The starting design is an 82-residue minibinder that sits against a bacterial polymer-forming cytoskeletal protein, using a strand and a helix.

Target sequence: MKKPKDEINAFLGKDTEFEGKFSFTGAVRIDGKLSGEIFSNGTLIVGESAIIKSQIHVAEMIISGEVHGDIFAEKKIEITVPGKLFGNIQTPKLVLEEGVIFEGNCKMKDLKEEKKKDPDLSPKKTEGLSILK

Starting design: SMEMNLAAEKDKKGNITHLKAVVRMEEGGEEKEVVPQVRGNLKDIDQVINFMLVTMKGELPGLDEEKARRMMKEFLEKVRNQ

Structure prediction before any mutation:
């Protein structure tokens, strides 16, 4: 029995393809192909079979598939195996599982209330080392 | 004042393989048009309708969701059952 996440508002299946602007609230899971723009205050879940070529603005994003484009995530980006991300990202929290591929720049804007020294969290160091592990 | 036009294609086995919607609405004196479309294996029509509705609502906040859902359901049922 399939059990999508609670509150999954929409699902794009493995053999389907969407083109255009995609806006949503809540959580959406994509297993197919999507190109264009994505905008949401919710969660985007990218399955292992998904290929997304898009500019993306979300609150949270979980990537297990292939994503090309720039991502702005207000809360968190998590990339799990076998996820691949090609492009620039901006998010206050980035979680990379060992073995994923991320190629691009990451900006983690320091907020005054949660600010720490920012030089040691450079994504360039993470990119260079995490690929082999 | 929502205006929605629907089109679909089927393969030789009668499976729906393409759904296109053209939706026009006036919001605040401005006319808006969205043209969402999905291709591929669309056997789960409830999933397809949900996906189309989510993107329509995102672009057209004033959309009558129940009317749009009913129109798509009736259209797809008619196409599938021919």
């Amino acid at each position: 029995m399939k059990k999508p996440k609670d509150e999954i508002n929409a699902f794009l299946g493995k053999d389907t393809e969407f083109e255009g602007k995609f806006s949503f609230t809540g959580a959406v899971r994509i297993d197919g192909k999507l190109s264009g723009e994505i905008f949401s205050n919710g969660t985007l879940i990218v399955g292992e079979s998904a290929i997304i070529k898009s500019q993306i603005h979300v609150a949270e994003m979980i990537i297990s598939g292939e994503v090309h484009g720039d991502i702005f995530a207000e809360k968190k980006i998590e990339i799990t195996v076998p996820g691949k991300l090609f492009g620039n990202i901006q998010t206050p929290k980035l979680v990379l599982e060992e073995g994923v591929i991320f190629e691009g720049n990451c900006k983690m804007k320091d907020l005054k209330e949660e600010k720490k020294k920012d030089p040691d969290l450079s994504p360039k160091k993470t990119e260079g080392l995490s690929i082999l592990k | 004042s929502m205006e929605m036009n629907l089109a679909a294609e089927k393969d030789k086995k009668g499976n729906i393989t393409h759904l296109k919607a053209v939706v026009r609405m006036e919001e605040g004196g401005e006319e808006k048009e969205v043209v969402p479309q999905v291709r591929g294996n669309l056997k789960d029509i409830d999933q397809v309708i949900n996906f189309m509705l989510v993107t329509m609502k995102g672009e057209l906040p004033g959309l009558d969701e129940e009317k749009a859902r009913r129109m798509m359901k009736e259209f797809l049922e008619k196409v599938r059952n021919q």

The binder's fourth strand and the loop after it run alongside the target, with backbone hydrogen bonds from binder Arg39 to target Glu17 and from binder Asn41 to target Asp15. Nearby, binder Pro36 and Val38 rest on target Phe18 and Thr16, respectively. The binder's first helix lays Gln47, Phe51, Val54 and Thr55 over a hydrophobic patch formed by target Ala10, Phe11, Leu12, Phe18, Phe22 and Phe24, while binder Glu59 reaches target Lys21 and Ser23. All structures and binding effects here are computed and would need to be confirmed by experiment.

The first mutant, R39T, changes a strand arginine whose backbone pairs with target Glu17. Its predicted affinity is about the same as that of the starting design. Thr39 keeps the backbone bond, and small contacts come and go elsewhere. A short polar side chain seems to serve about as well as the long charged one, and the starting design stays in place.

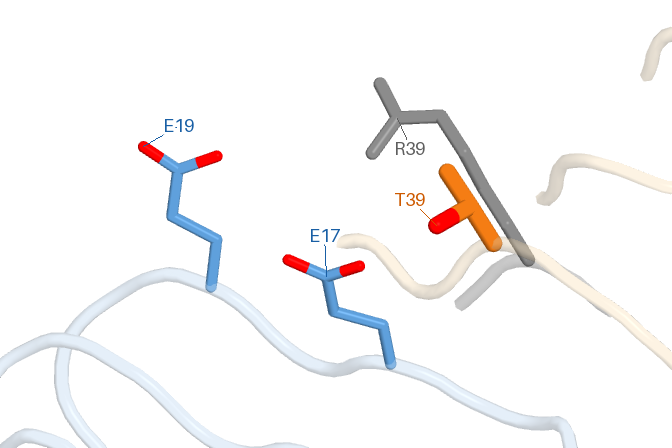
Close-up of R39T beside target Glu17 and Glu19, with the old side chain in gray, the new one in orange and target residues in blue. Dashes in these pictures mark polar contacts in a single prediction; some don't hold up in repeat predictions, and the text doesn't count them.

E59Q alters the helix glutamate that lies against target Lys21 and hydrogen-bonds to target Ser23. The predicted effect is stronger binding, and this becomes the best design so far. Gln59 still leans on Lys21 and now bonds to its backbone, while binder Thr55 gains a bond to the backbone of Ser23. An amide can donate hydrogen bonds as well as accept them, which may suit this stretch of target backbone better than a carboxylate does.

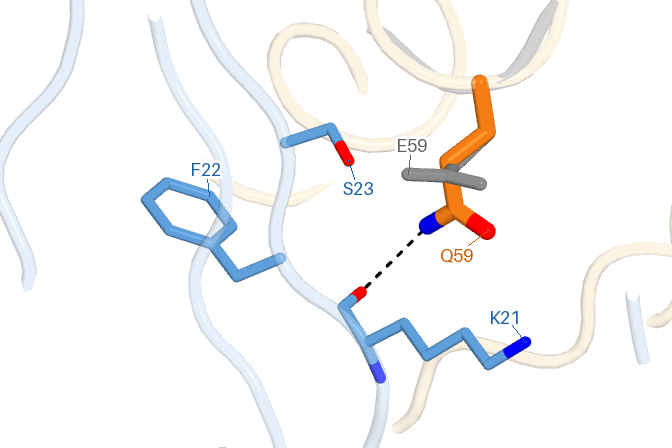
E59Q near target Lys21, Phe22 and Ser23, with the old binder laid onto the new pose.

F51M replaces the ring that packs against target Ala10, Phe11, Leu12, Phe18 and Phe22. Under this swap, predicted affinity falls sharply, so Phe51 stays. The mutant has no reliably modelled position on the target. Methionine is hydrophobic, but its flexible chain probably cannot cover the patch as a broad, flat ring does.

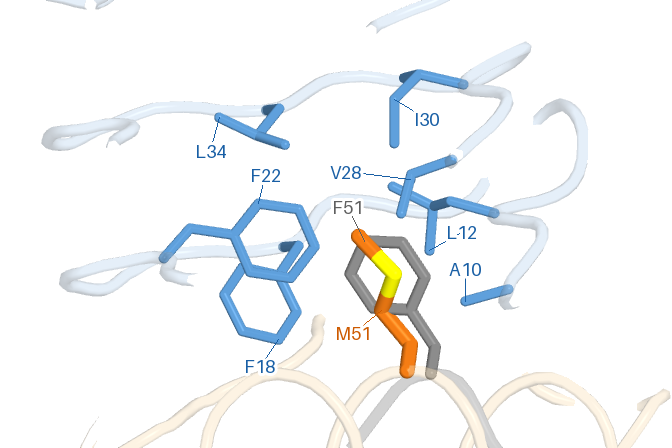
F51M among target Ala10, Leu12, Phe18, Phe22 and neighboring residues.

N41D changes the loop asparagine that pairs with the backbone of target Asp15 and rests against that residue. Against the best design so far, the mutant is predicted to be roughly equivalent, and it is not adopted. Asp41 keeps both contacts but brings a negative charge close to Asp15, while binder Arg39 gains a salt bridge to target Glu19. These effects may offset each other, and aspartate also preserves the size and shape of asparagine.

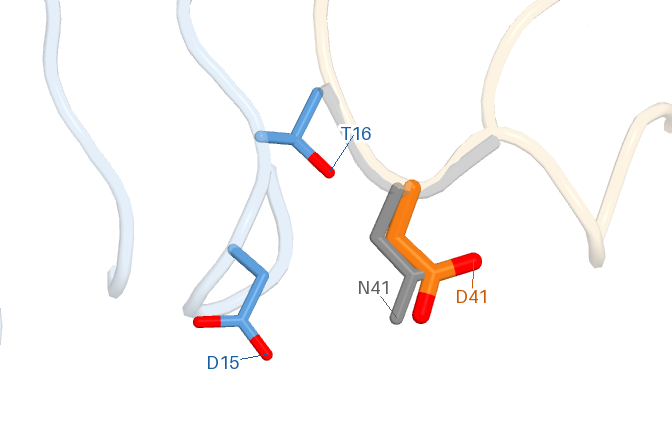
N41D beside target Asp15 and Thr16.

V54A shortens a helix residue that touches target Ala10, Phe22 and Phe24. The model suggests that this hinders recognition of the target, so Val54 is retained. No dependable arrangement of the complex emerges. A lone methyl group probably leaves this part of the hydrophobic patch poorly covered.

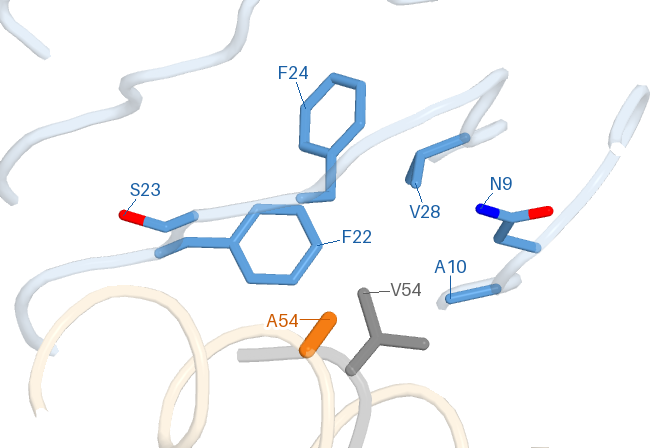
V54A near target Ala10, Phe22, Phe24 and surrounding residues.

Consider F51Y, which adds a hydroxyl to the ring lying among target Leu12, Phe18 and Phe22. Relative to the best design so far, expected affinity is greatly lowered, and the swap is dropped. The model cannot place this mutant with confidence. A hydroxyl needs both room and a hydrogen-bonding partner, and this nonpolar site may offer neither.

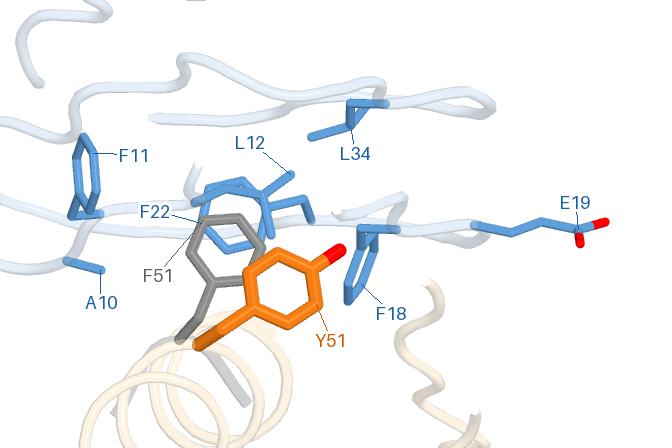
F51Y among target Leu12, Phe18, Phe22 and their neighbors, with the mutant laid onto the earlier design's pose.

T55Q lengthens a helix residue that packs on target Phe18 and Phe22 and bonds to the backbone of target Lys21 and Ser23. Predicted affinity is severely compromised, and Thr55 remains. The mutant's placement is uncertain, but glutamine may simply be too long to present its polar group to a backbone so close by.

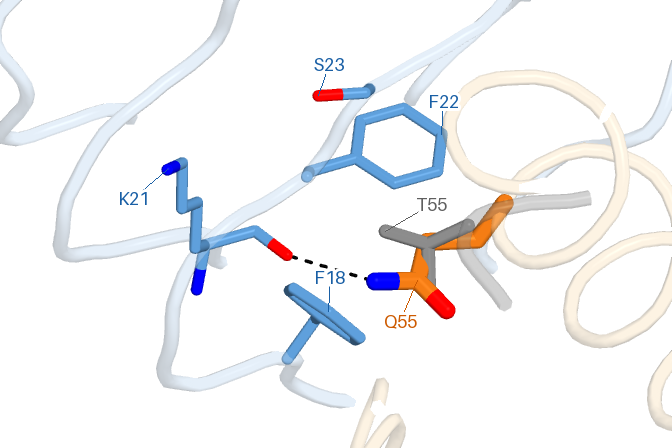
T55Q beside target Phe18, Lys21, Phe22 and Ser23.

R39L puts leucine at the strand position paired with target Glu17. The expected effect is much weaker binding, so the swap is set aside. The model finds no convincing complex. Although the original bond comes from the backbone, the side chain evidently matters, perhaps because a hydrophobic group is a poor neighbor for the acidic residues on this part of the target.

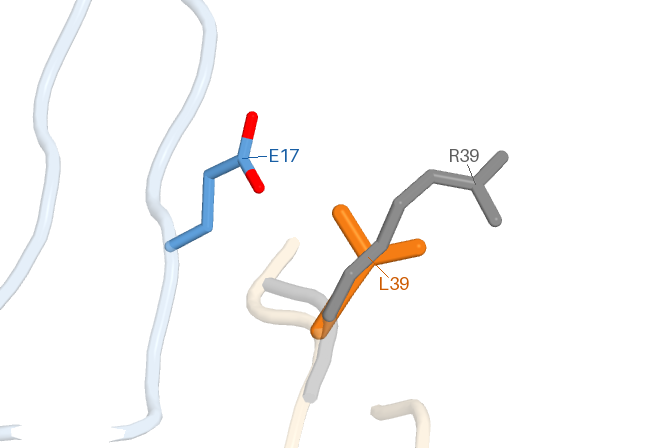
R39L next to target Glu17.

R39I tries isoleucine in place of the same arginine, opposite target Glu17. Under this swap, computed affinity drops steeply and Arg39 again stays. There is no trustworthy pose to inspect. Isoleucine and threonine both branch at the beta carbon, a shape that generally suits strands, so their different outcomes suggest that polarity matters here.

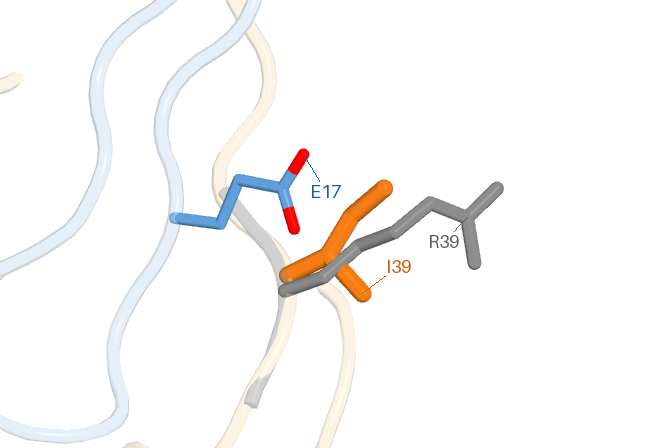
R39I next to target Glu17.

V38M changes a strand valine that, in the best design so far, packs against target Phe18. The mutant is predicted to be the stronger binder of the two, and it is carried forward along with E59Q. Met38 also touches Phe18, while binder Arg39 gains a salt bridge to target Glu19 and binder Asn41 gains a backbone hydrogen bond involving target Thr16. The longer, flexible side chain may fit the ring better and let the whole strand settle against the target.

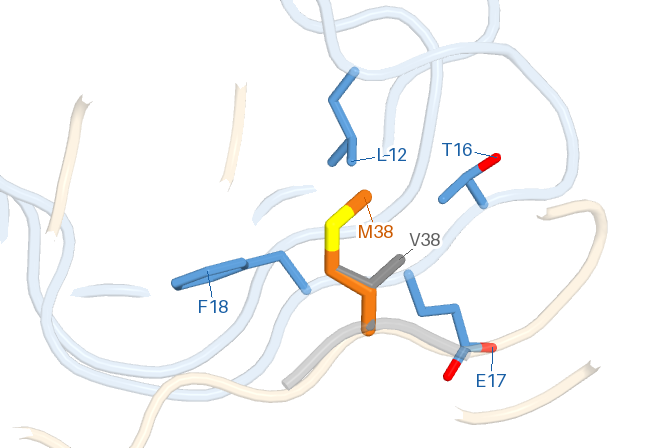
V38M near target Leu12, Thr16, Glu17 and Phe18.

N41H replaces the asparagine that now contacts both target Asp15 and Thr16. The model suggests that this seriously hinders recognition, and Asn41 is kept. His41 retains the backbone pairing with Asp15 but loses the packing against it and the bond to Thr16. The salt bridge from binder Arg39 disappears too. A ring may be too bulky for the snug fit that asparagine makes in this loop.

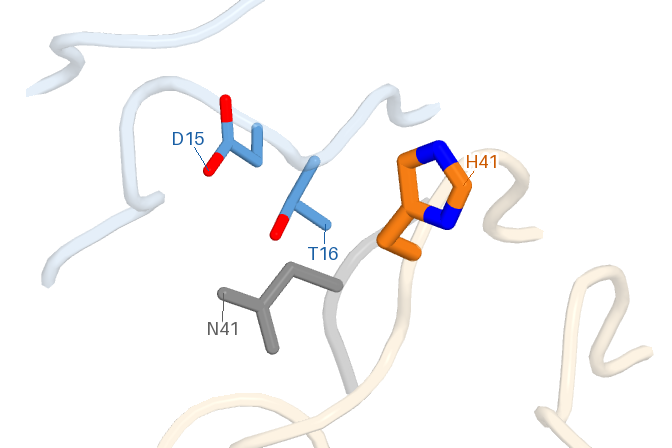
N41H beside target Asp15 and Thr16.

Consider T55N, at the threonine that touches target Phe18 and Phe22 and bonds to the backbone of target Lys21 and Ser23. Predicted affinity is greatly raised, making this the best design so far. Asn55 keeps both backbone bonds and the Phe22 contact, though it leaves Phe18. Binder Phe51 now also reaches target Ile30, while binder Val54 loses Phe22 and the Arg39 salt bridge is absent. These contacts alone do not explain so large a gain. One possibility is that asparagine, a methylene shorter than glutamine, holds its amide at just the distance needed to bond well with the target backbone.

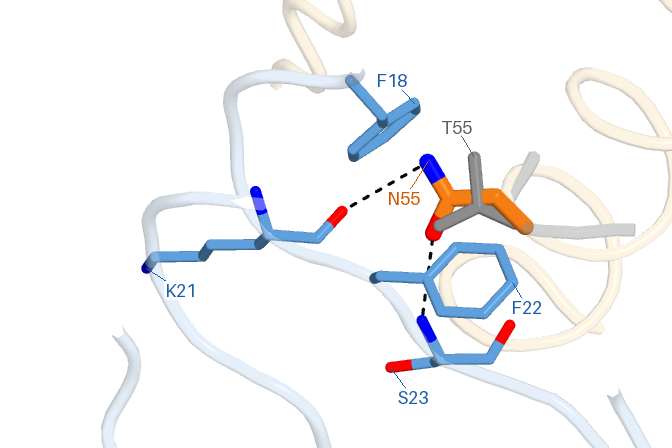
T55N beside target Phe18, Lys21, Phe22 and Ser23.

R39D reverses the charge at the position paired with target Glu17. Predicted affinity is badly compromised, so the swap goes no further. The mutant has no well-defined place on the target. Repulsion from target Glu17 and Glu19 is a plausible cause, and aspartate is also generally unfavorable in strands.

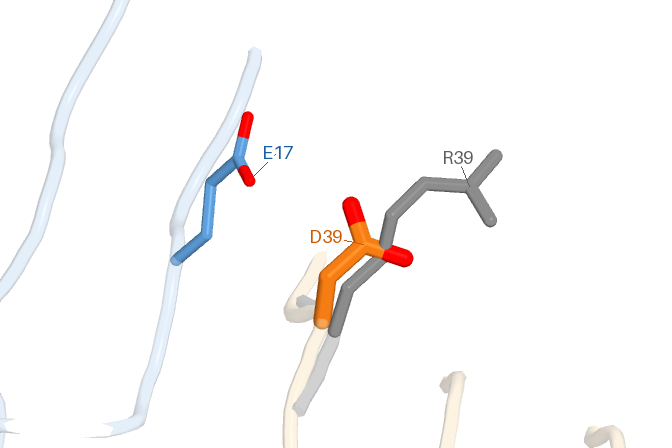
R39D next to target Glu17, with the mutant laid onto the earlier design's pose.

R39M keeps a long side chain across from target Glu17 but removes its charge. The predicted effect is far weaker binding, and Arg39 is retained. Met39 holds the backbone bond and packs against Glu17, yet the binder shifts: its Phe51 loses target Ala10, and its Asn55 loses the bond to target Lys21. As with leucine and isoleucine, a nonpolar side chain seems ill suited to this acidic edge, even when it is long and flexible.

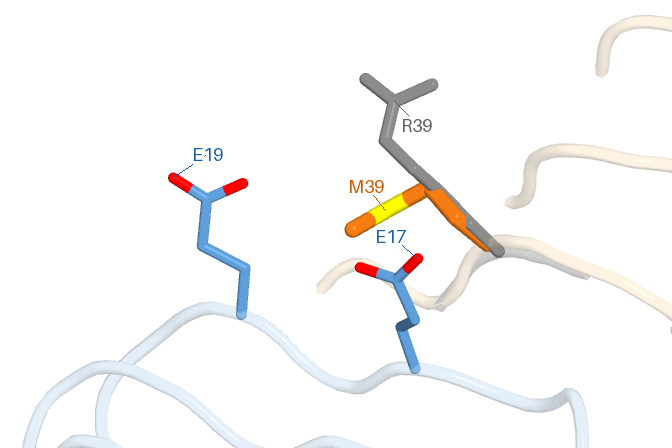
R39M beside target Glu17 and Glu19.

N41L exchanges the loop asparagine at target Asp15 and Thr16 for a hydrophobic residue of similar shape. Under this swap, expected affinity goes down a long way, and the mutant is discarded. Leu41 keeps only the backbone pairing with Asp15. Binder Leu42 comes to rest on Thr16, but binder Met38 loses target Phe18. Taken with the aspartate and histidine mutants, this suggests that the position needs to be both compact and polar.

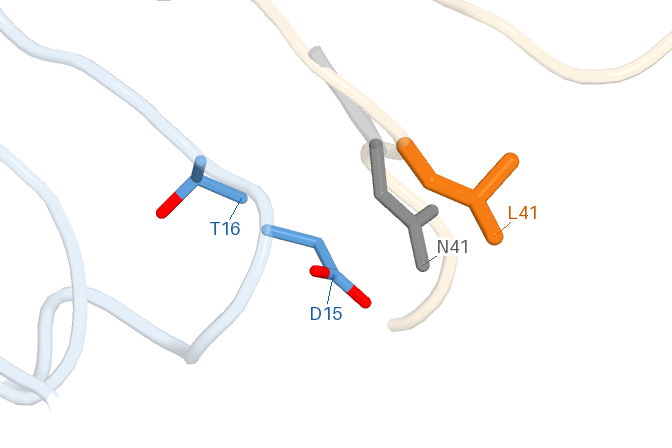
N41L beside target Asp15 and Thr16.

F51Y is now tested with Met38 and Asn55 present, where the ring touches target Ile30 as well as its earlier partners. Against the best design so far, the mutant is predicted to be much weaker, so Phe51 stays. Its position on the target is again unresolved. The changes nearby have apparently not made the site any more hospitable to a hydroxyl.

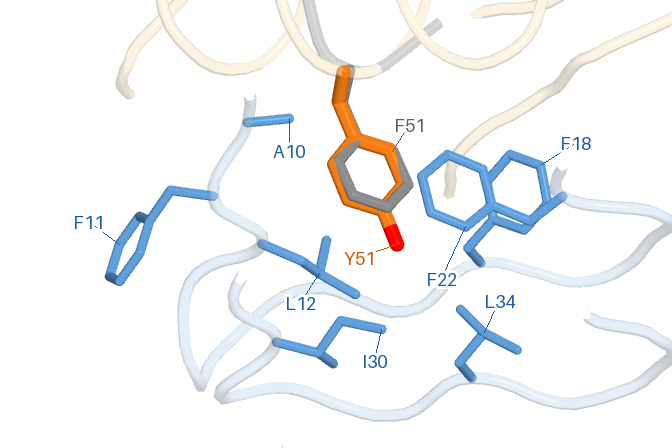
F51Y among target Leu12, Phe18, Phe22, Ile30 and nearby residues.

F51V puts a small branched side chain in place of the ring that spans the patch from target Ala10 to Ile30. The model suggests that this greatly impairs recognition, and it is not taken up. Val51 still touches target Leu12, Phe18 and Phe22, but no longer reaches Ala10, Phe11 or Ile30. Binder Asn41 also loses its bond to target Thr16. The return of the Arg39 salt bridge and a contact between binder Asn55 and Phe18 apparently cannot make up for the missing ring.

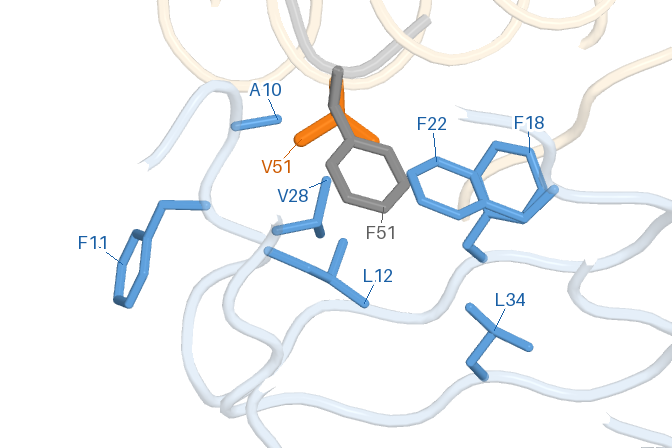
F51V among target Ala10, Phe11, Leu12, Phe18, Phe22 and their neighbors.

Consider R39K, which places another positive residue at the position paired with target Glu17. Predicted affinity is neither appreciably raised nor lowered, and the best design so far is unchanged. Lys39 keeps the backbone bond, packs against Glu17 and forms a salt bridge with target Glu19. That bridge brings no clear benefit, perhaps because charge pairs exposed to water often contribute little.

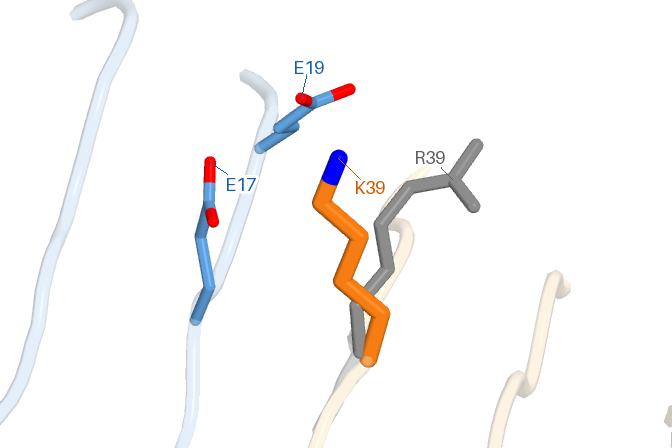
R39K beside target Glu17 and Glu19.

N55L replaces the asparagine that bonds to the backbone of target Lys21 and Ser23 and rests on target Phe22. Predicted affinity is heavily compromised, so Asn55 is kept. The model offers no reliable pose. Leucine resembles asparagine in outline but has no side-chain hydrogen-bonding groups, so it would probably cover the target's backbone without satisfying it.

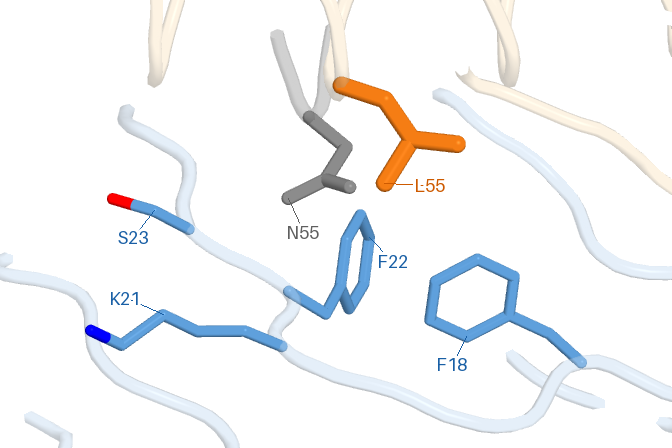
N55L beside target Phe18, Lys21, Phe22 and Ser23.

The best design overall combines E59Q, V38M and T55N. It is predicted to bind far better than the starting design, and its interface is modelled with confidence.

Final design: SMEMNLAAEKDKKGNITHLKAVVRMEEGGEEKEVVPQMRGNLKDIDQVINFMLVNMKGQLPGLDEEKARRMMKEFLEKVRNQ

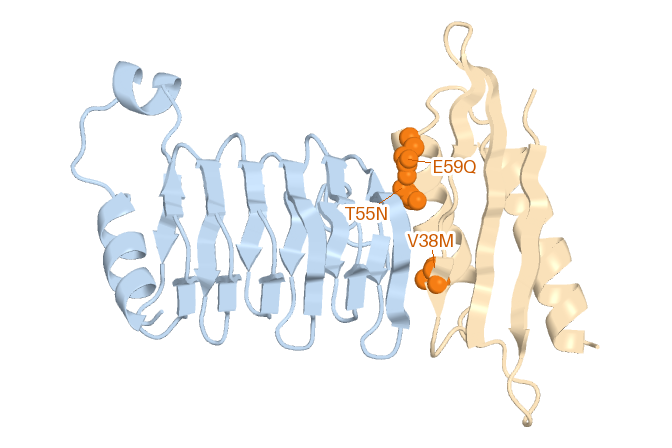
The whole final complex, with the target in pale blue, the binder in pale orange and the side chains that differ from the start as orange spheres.

For this target, the predictions favor a binder that pairs with a strand edge and covers the hydrophobic patch beside it. In the final model, binder Gln37, Arg39 and Asn41 make backbone bonds to target Glu19, Glu17 and Asp15, respectively. Position 38 does better with methionine than valine against target Phe18. Position 39 accepts arginine, lysine or threonine, while hydrophobic residues and aspartate are best avoided. Position 41 favors compact, polar asparagine or aspartate over histidine or leucine.

On the binder's helix, the predictions favor phenylalanine at 51, since a smaller, more flexible or hydroxyl-bearing replacement fares much worse. Position 54 benefits from the bulk of valine over alanine. Where the helix meets the backbone of target Lys21 and Ser23, they favor neutral amides of suitable reach: glutamine over glutamate at 59, and asparagine at 55, where threonine serves less well and both glutamine and leucine should be avoided.